# An antibody Fv against a STAS/SEC14 domain-containing protein

## The covered surface

The binder covers a patch of helix, strand and loop on a STAS/SEC14 domain-containing protein from Cytophagales. The helix and strand present largely hydrophobic side chains, while the adjoining loops carry acidic ones. All structures and outcomes here come from computation, and none reflects a measured affinity.

Target sequence: MMVSRPTRIYFENLVGSLLEHPDGYAIVQYNAGKRILTDLQAFLTHASQLLRTRSWNKILADQSAMAPFTEEESTWIKQYWLARSEQPIFGAIVLPEDVFARLSVNNLVSEAESAALTYRVFDNTIDAAAWLHTQS

Starting Fv: VH: EVQLVESGGGLVQPGGSLRLSCAASGFTLSDYLMNWVRQAPGKGLEWVGQILRGSPGGTTHYAESVKGRFTISRDDSKNSLYLQMNSLKTEDTAVYYCARNPRLGRSTGMYWGQGTTVTVSS VL: DIVMTQTPLSLSVTPGQPASISCKSSQSLLLFGQQDLLNWVLQKPGQSPQRLIYEASNRDSGVPDRFSGSGSGTDFTLKISRVEAEDVGVYYCMQTFGLGTFGQGTKLEIK

Folding the sequences together gives this model.
């Protein structure tokens, strides 16, 4: 538990907030509601840039409030964001409460097999962060 | 202590309408996805529908058997959940429970109210 | 809809003896290749339902260790190693992979 230092906002838009955690991982926190594709593209492009700039390889994706990915969003994420090959990323995913959002994420990550992403799913940010701490 | 108390059940004729309420206490309703579940006399549990967190008014999902007839709503300022039932049929006769779904995480248990009885009969 | 089929529908057990309940789903409940979104719920006489097992095999807080869940994908089992009088009620499997659905229930009685 790292309680004394605050997270810092790196970027935010209508899709959500990207936060820097003092323990060396990015928090990708999704807002509720429908998204515009270009906002999602900007959001995830900034997430990649944060990892590169900090030389970080850990993401906590808080998708608890997230609306389902559309087919267009899923296609872009697979072709661009998940297909990057610079280095493996550890992703702790806090799953969406919306069943259709959960299924859209499940379909997305299962179709992106062989991506440089090692992930595990969680029901809360505490367990997600704890898992990330055990990764190298 | 988490408590869920349903009310508004009663006897209604087929084709009629009824509005159920669920008063929540011991937790902040706006933090949770909520469900309605029913149990016909001598039968098993049947999921009716759910309403997600979110502003305004959360996304809803319904079982096919009630879609178009039932509407779930929430008033987070009153810590209350509602089920508006229209075009009632005799097969809607059941005890109706509201239930707090755990977040997908297992750190918060699943909680159920005591139920309210709806009888749809001529 | 995901159909959940339980067997048996009723079970009469001598105290101290084991009990086993089967639940089969019409499609896989394994999410992300990691989590089977299958729950076991007990409704004791005159009471509201309560969850016993989540994710196929994890006991909820306060649930005795004589209850165990197993299985993956489409086939799941709840076992009670030594049935006690307080275990009487109706047991449901419930999936949360999709929009929630329940099995028909298994009524457990003491001989």

Numbering is sequential along each chain rather than by an antibody scheme. Binder residues carry the prefix VH or VL, and residues without a prefix belong to the target.

In the starting model, VH R53 forms a salt bridge with E97, VH L33 rests against the same glutamate, and VH H61 hydrogen-bonds to D98. CDR-L3 meets the helix at V99, F100, R102 and L103, while CDR-L1 reaches from the helix at N106 to the strand at V121. Each round mutates the running best and is compared with it.

## CDR-L1 and the base of CDR-H3

Round 1 combines VH N101L with VL Q35F, and the pair is expected to enhance affinity. VH position 101, in CDR-H3, has no persistent target contact as either residue. VL position 35 lies against V121 before and after, and a phenyl ring may suit that valine better than a polar amide does. Elsewhere, VH L104 loses contact with R102, as does VL F32 with Y119. Neither mutation can be credited separately, and both enter the running best.

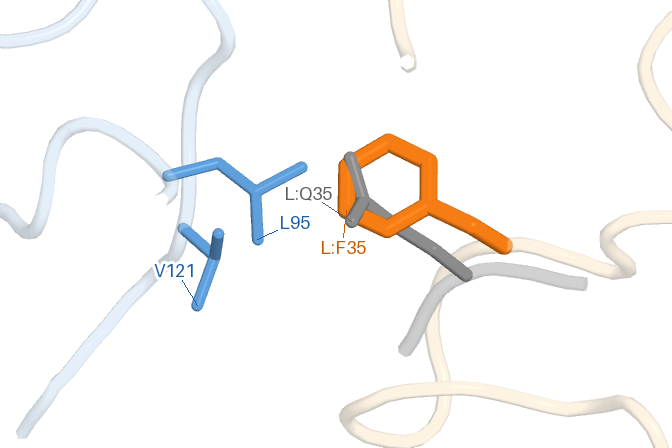
VL Q35F beside target L95 and V121, with the old side chain in gray, the new one in orange and target residues in blue. Only one of the repeated predictions is pictured each time, with dashes for its possible hydrogen bonds; a bond that most other predictions lack is treated as absent in the text.

Round 2 makes the single mutation VL L31K, which is expected to hurt. The leucine sits against N106 on the helix, whereas the lysine only grazes it. VH L52 gains contact with E97, and VH R103 gains a hydrogen bond to the P96 backbone but also comes near the similarly charged R102. Lost packing and electrostatic repulsion plausibly outweigh the additions. The running best keeps VL L31.

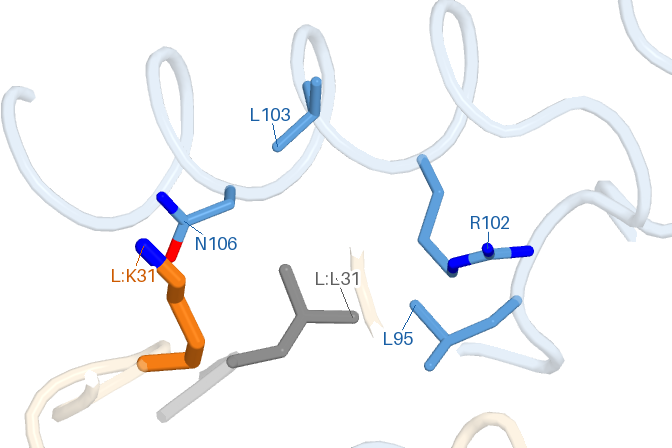
VL L31K with target L95, R102, L103 and N106.

## CDR-L3 and other binding loops

In round 3, VH R53K and VL L99P together are predicted to be severely damaging. Beforehand, the arginine forms its salt bridge with E97 and the leucine covers V99 and F100. The variant cannot be placed reliably on the target, so its contacts are unknown. Lysine keeps the positive charge, while proline shortens the hydrophobic reach and constrains the backbone, making it chemically the more disruptive change. Neither mutation is retained.

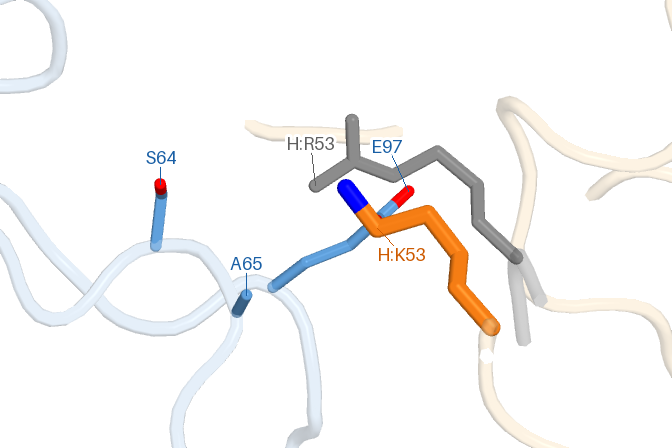
VH R53K with target S64, A65 and E97.

Round 4 pairs VL Q34I with VL L99M and is expected to reduce affinity sharply. In the running best, VL Q34 hydrogen-bonds to the backbone of V121, and VL L99 lies over V99 and F100. Again, no dependable bound arrangement emerges. An isoleucine side chain cannot make that hydrogen bond, and methionine may fit the helix less snugly than leucine, but the cause remains unresolved. The running best stands.

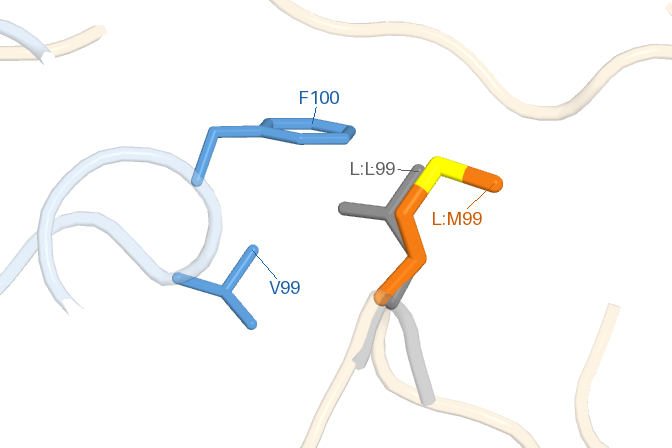
VL L99M with target V99 and F100.

Round 5 introduces VH L29F and VL G100P, a combination predicted to be advantageous. Neither position holds a stable contact with the target before or after, so direct contacts do not explain the gain. Phenylalanine might fill space beneath CDR-H1, and proline might stiffen CDR-L3 immediately beside VL L99. Both mutations are carried forward.

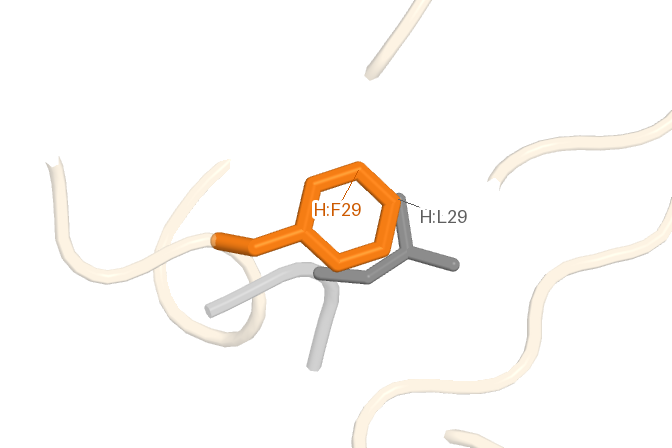
VH L29F, with no target residue near enough to be drawn.

## CDR-H2 and the light-chain loops

Round 6 tests VH R53K with VL Q34M, and the pair is predicted to be tolerated, with no clear gain. Lysine preserves the packing and backbone hydrogen bond with E97 but loses the salt bridge. Methionine gives up the hydrogen bond to V121 and scarcely reaches that residue, while VH R103 approaches the positive R102. This tolerance points toward VL L99P as the liability in round 3, although the background has since changed. The running best is unaltered.

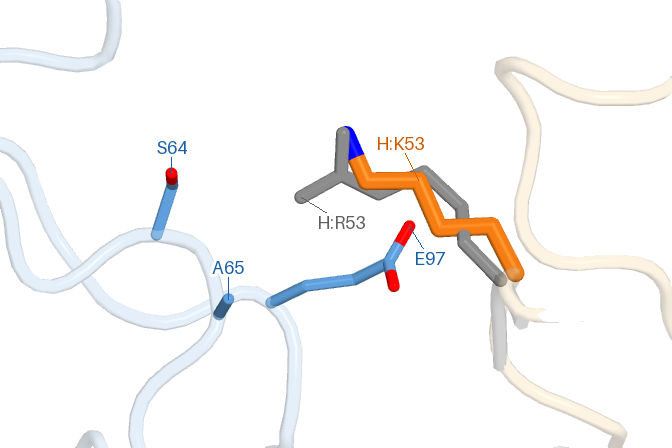
VH R53K near target S64, A65 and E97.

With VH P56S and VL F32L, round 7 is expected to leave affinity about the same. The serine adds a hydrogen bond to E97, while VH L33 loses its backbone hydrogen bond to that residue. VL F32 spans L95, V105, N106, V109 and V121. The smaller leucine releases L95 and V105 but picks up packing and a backbone hydrogen bond with Y119. These gains and losses may cancel, and neither mutation is adopted.

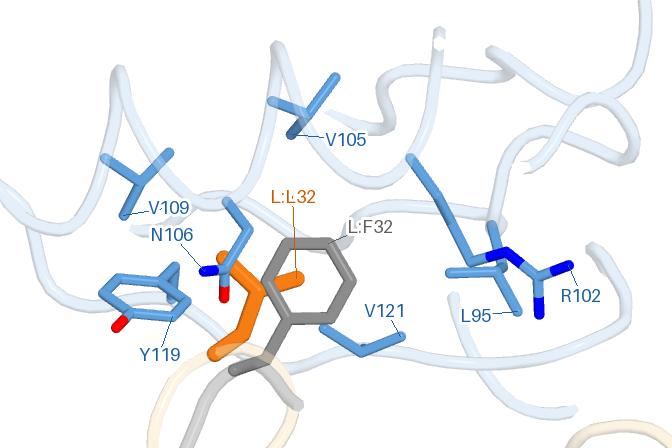
VL F32L among target L95, R102, V105, N106, V109, Y119 and V121.

Round 8 couples VL F32L to VL G98L and is expected neither to help nor to hurt. Leucine at VL position 32 again trades L95 and V105 for Y119, keeping the backbone hydrogen bond to N106. In CDR-L3, the glycine only brushes V99, whereas its replacement settles against V99 and L103. The added hydrophobic contact brings no net benefit in this pairing, so the running best remains as it is.

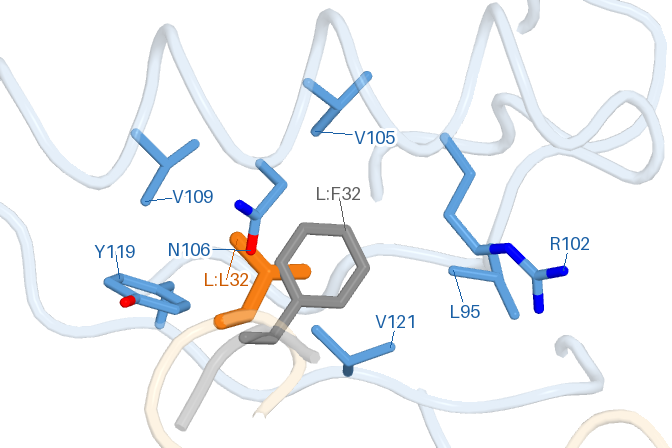
VL F32L with target L95, helix residues R102, V105, N106 and V109, and strand residues Y119 and V121.

## The loops around target L95 and E97

Round 9 brings in VH L33D and VH L104G, which are expected to hurt substantially. VH L33 offers E97 both packing and a backbone hydrogen bond, whereas aspartate puts a negative charge beside the glutamate. VH L104 lies against L95 and D123, which glycine hardly reaches. Repulsion and lost packing are both plausible causes, and a new backbone hydrogen bond from VL F32 to Y119 does not appear to compensate. Both leucines stay in the running best.

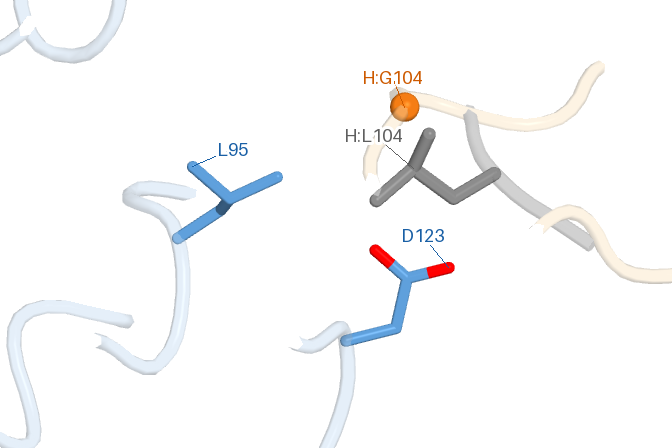
VH L104G with target L95 and D123.

For round 10, the mutations are VH L33K and VH R53E, and a large reduction in affinity is expected. Both original residues engage E97, but the variant yields no trustworthy model of the complex. Glutamate at VH position 53 would replace a salt bridge with repulsion. Lysine at VH position 33 might seem complementary to E97, yet it does not rescue the pair and could itself fit poorly. The variant is set aside.

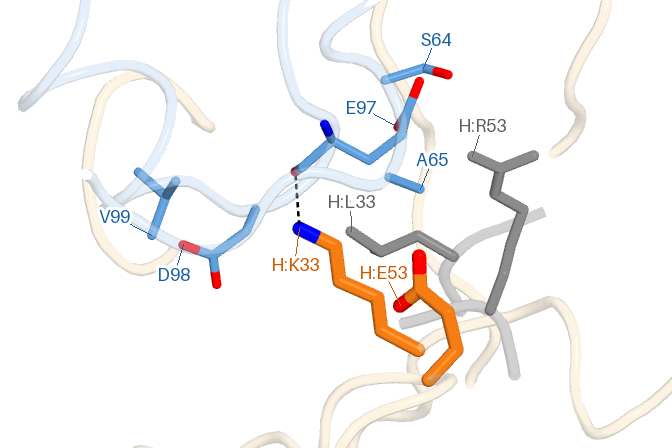
VH R53E and VH L33K with target S64, A65, E97, D98 and V99.

Round 11 joins VH L104P to VL F32L, and the result is predicted to be tolerated without improvement. Proline keeps contact with L95 and exchanges D123 for R102. VL L32 loses L95 but adds packing and a backbone hydrogen bond with Y119, while VL T96 loses its backbone hydrogen bond to R102. Unlike glycine, proline retains a nonpolar surface against L95, which may be why it is accommodated. The running best does not change.

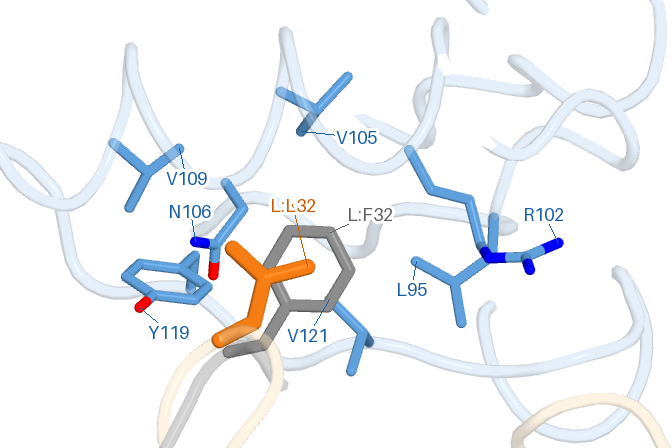
VL F32L shown with target L95, R102, V105, N106, V109, Y119 and V121.

In round 12, VH R53Y and VL G98M are expected to have little net effect on affinity. Tyrosine still rests against E97, but without the salt bridge or backbone hydrogen bond. Methionine reaches F100 and L103, where glycine only skims V99. The backbone hydrogen bonds from VH L33 to E97 and from VL T96 to R102 also disappear. New hydrophobic packing may offset the polar losses, and neither mutation is kept.

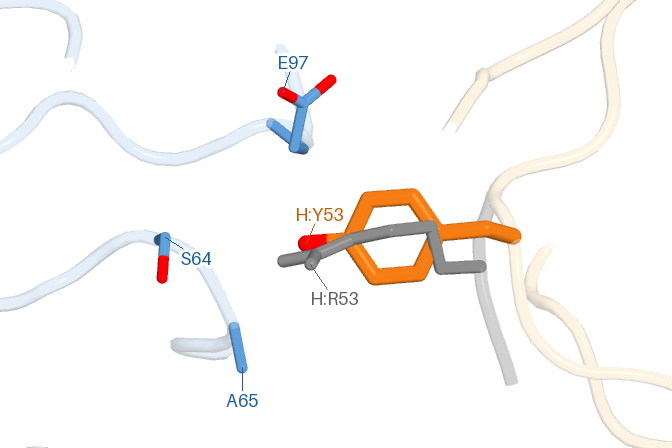
VH R53Y with target S64, A65 and E97.

## CDR-H2 and CDR-L1

Round 13 makes VH P56S alone, and it is expected to enhance affinity. Proline has no lasting target contact, whereas serine hydrogen-bonds to E97. As in round 7, VH L33 loses its backbone hydrogen bond to that residue. A small hydroxyl donor suits a carboxylate, and removing proline may also let the loop adjust. The benefit here belongs to the serine mutation, which suggests that VL F32L offsets it in round 7. VH P56S joins the running best.

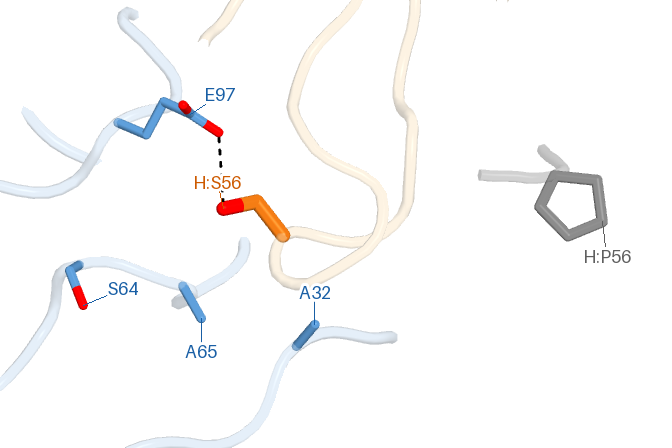
VH P56S with target A32, S64, A65 and E97, the previous binder superimposed on the new pose.

Round 14 combines VL L31N and VL Q34Y, which are predicted to be tolerated but bring no advantage. VL L31 lies against R102 and N106, and asparagine replaces this packing with a hydrogen bond to R102. Tyrosine maintains the hydrogen bond to the V121 backbone but loses the glutamine's packing there. Polar contacts may make up for the reduced packing. Neither mutation is carried forward.

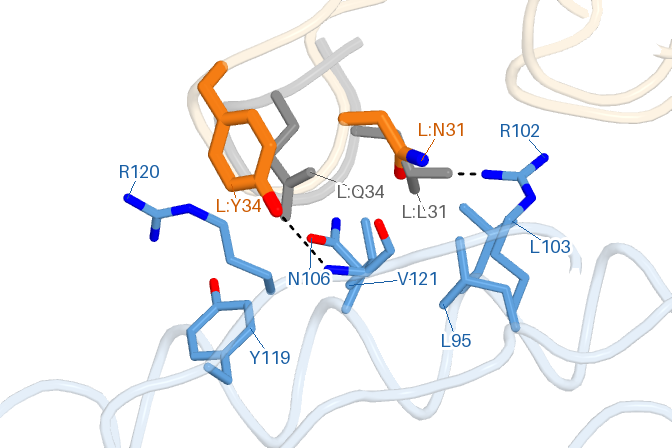
VL L31N and VL Q34Y with target L95, R102, L103, N106, Y119, R120 and V121.

## The whole interface

The overall best is the round 13 design, carrying VH L29F, VH P56S, VH N101L, VL Q35F and VL G100P. Together these are predicted to be strongly advantageous relative to the start, and the interface is modelled with confidence.

Best Fv: VH: EVQLVESGGGLVQPGGSLRLSCAASGFTFSDYLMNWVRQAPGKGLEWVGQILRGSSGGTTHYAESVKGRFTISRDDSKNSLYLQMNSLKTEDTAVYYCARLPRLGRSTGMYWGQGTTVTVSS VL: DIVMTQTPLSLSVTPGQPASISCKSSQSLLLFGQFDLLNWVLQKPGQSPQRLIYEASNRDSGVPDRFSGSGSGTDFTLKISRVEAEDVGVYYCMQTFGLPTFGQGTKLEIK

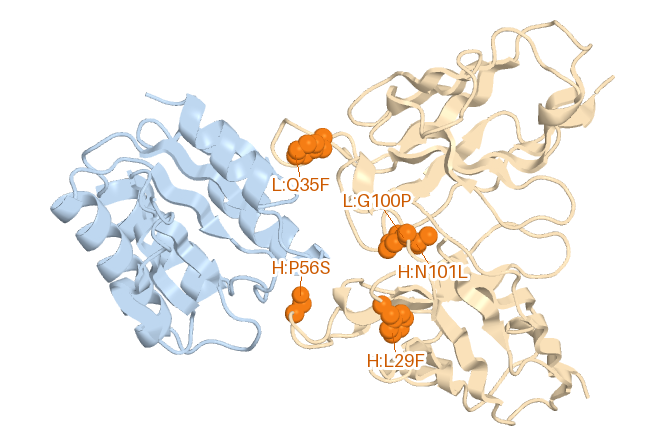
The whole complex, with the target in pale blue, the binder in pale orange and side chains that differ from the start as orange spheres.

At the acidic loop, the predictions favor surrounding E97 with packing and hydrogen-bond donors: VH L33, VH R53 and VH S56, with VH L52 and VH H61 engaging D98. The serine is the only mutation predicted to help when made alone. Lysine and tyrosine are tolerated at VH position 53 in particular pairings, so the salt bridge appears dispensable.

Along the helix and strand, they favor hydrophobic coverage, with VL L99 on V99 and F100, VL F97 on L103, VL F35 on V121, and VL F32 bridging helix and strand. VH position 104 appears to need a nonpolar side chain against the neighboring L95. VL position 31 accepts leucine or asparagine, and VL position 34 accepts glutamine, methionine or tyrosine. Away from direct contact, VH F29, VH L101 and VL P100 belong to favored pairs, while extra bulk at VL position 98 shows no net benefit.

The predictions disfavor lysine at VL position 31. With less certainty about individual causes, because the mutations come in pairs, they also argue against acidic residues facing E97, either charge at VH position 33, glycine at VH position 104, isoleucine at VL position 34, and proline or methionine in place of VL L99.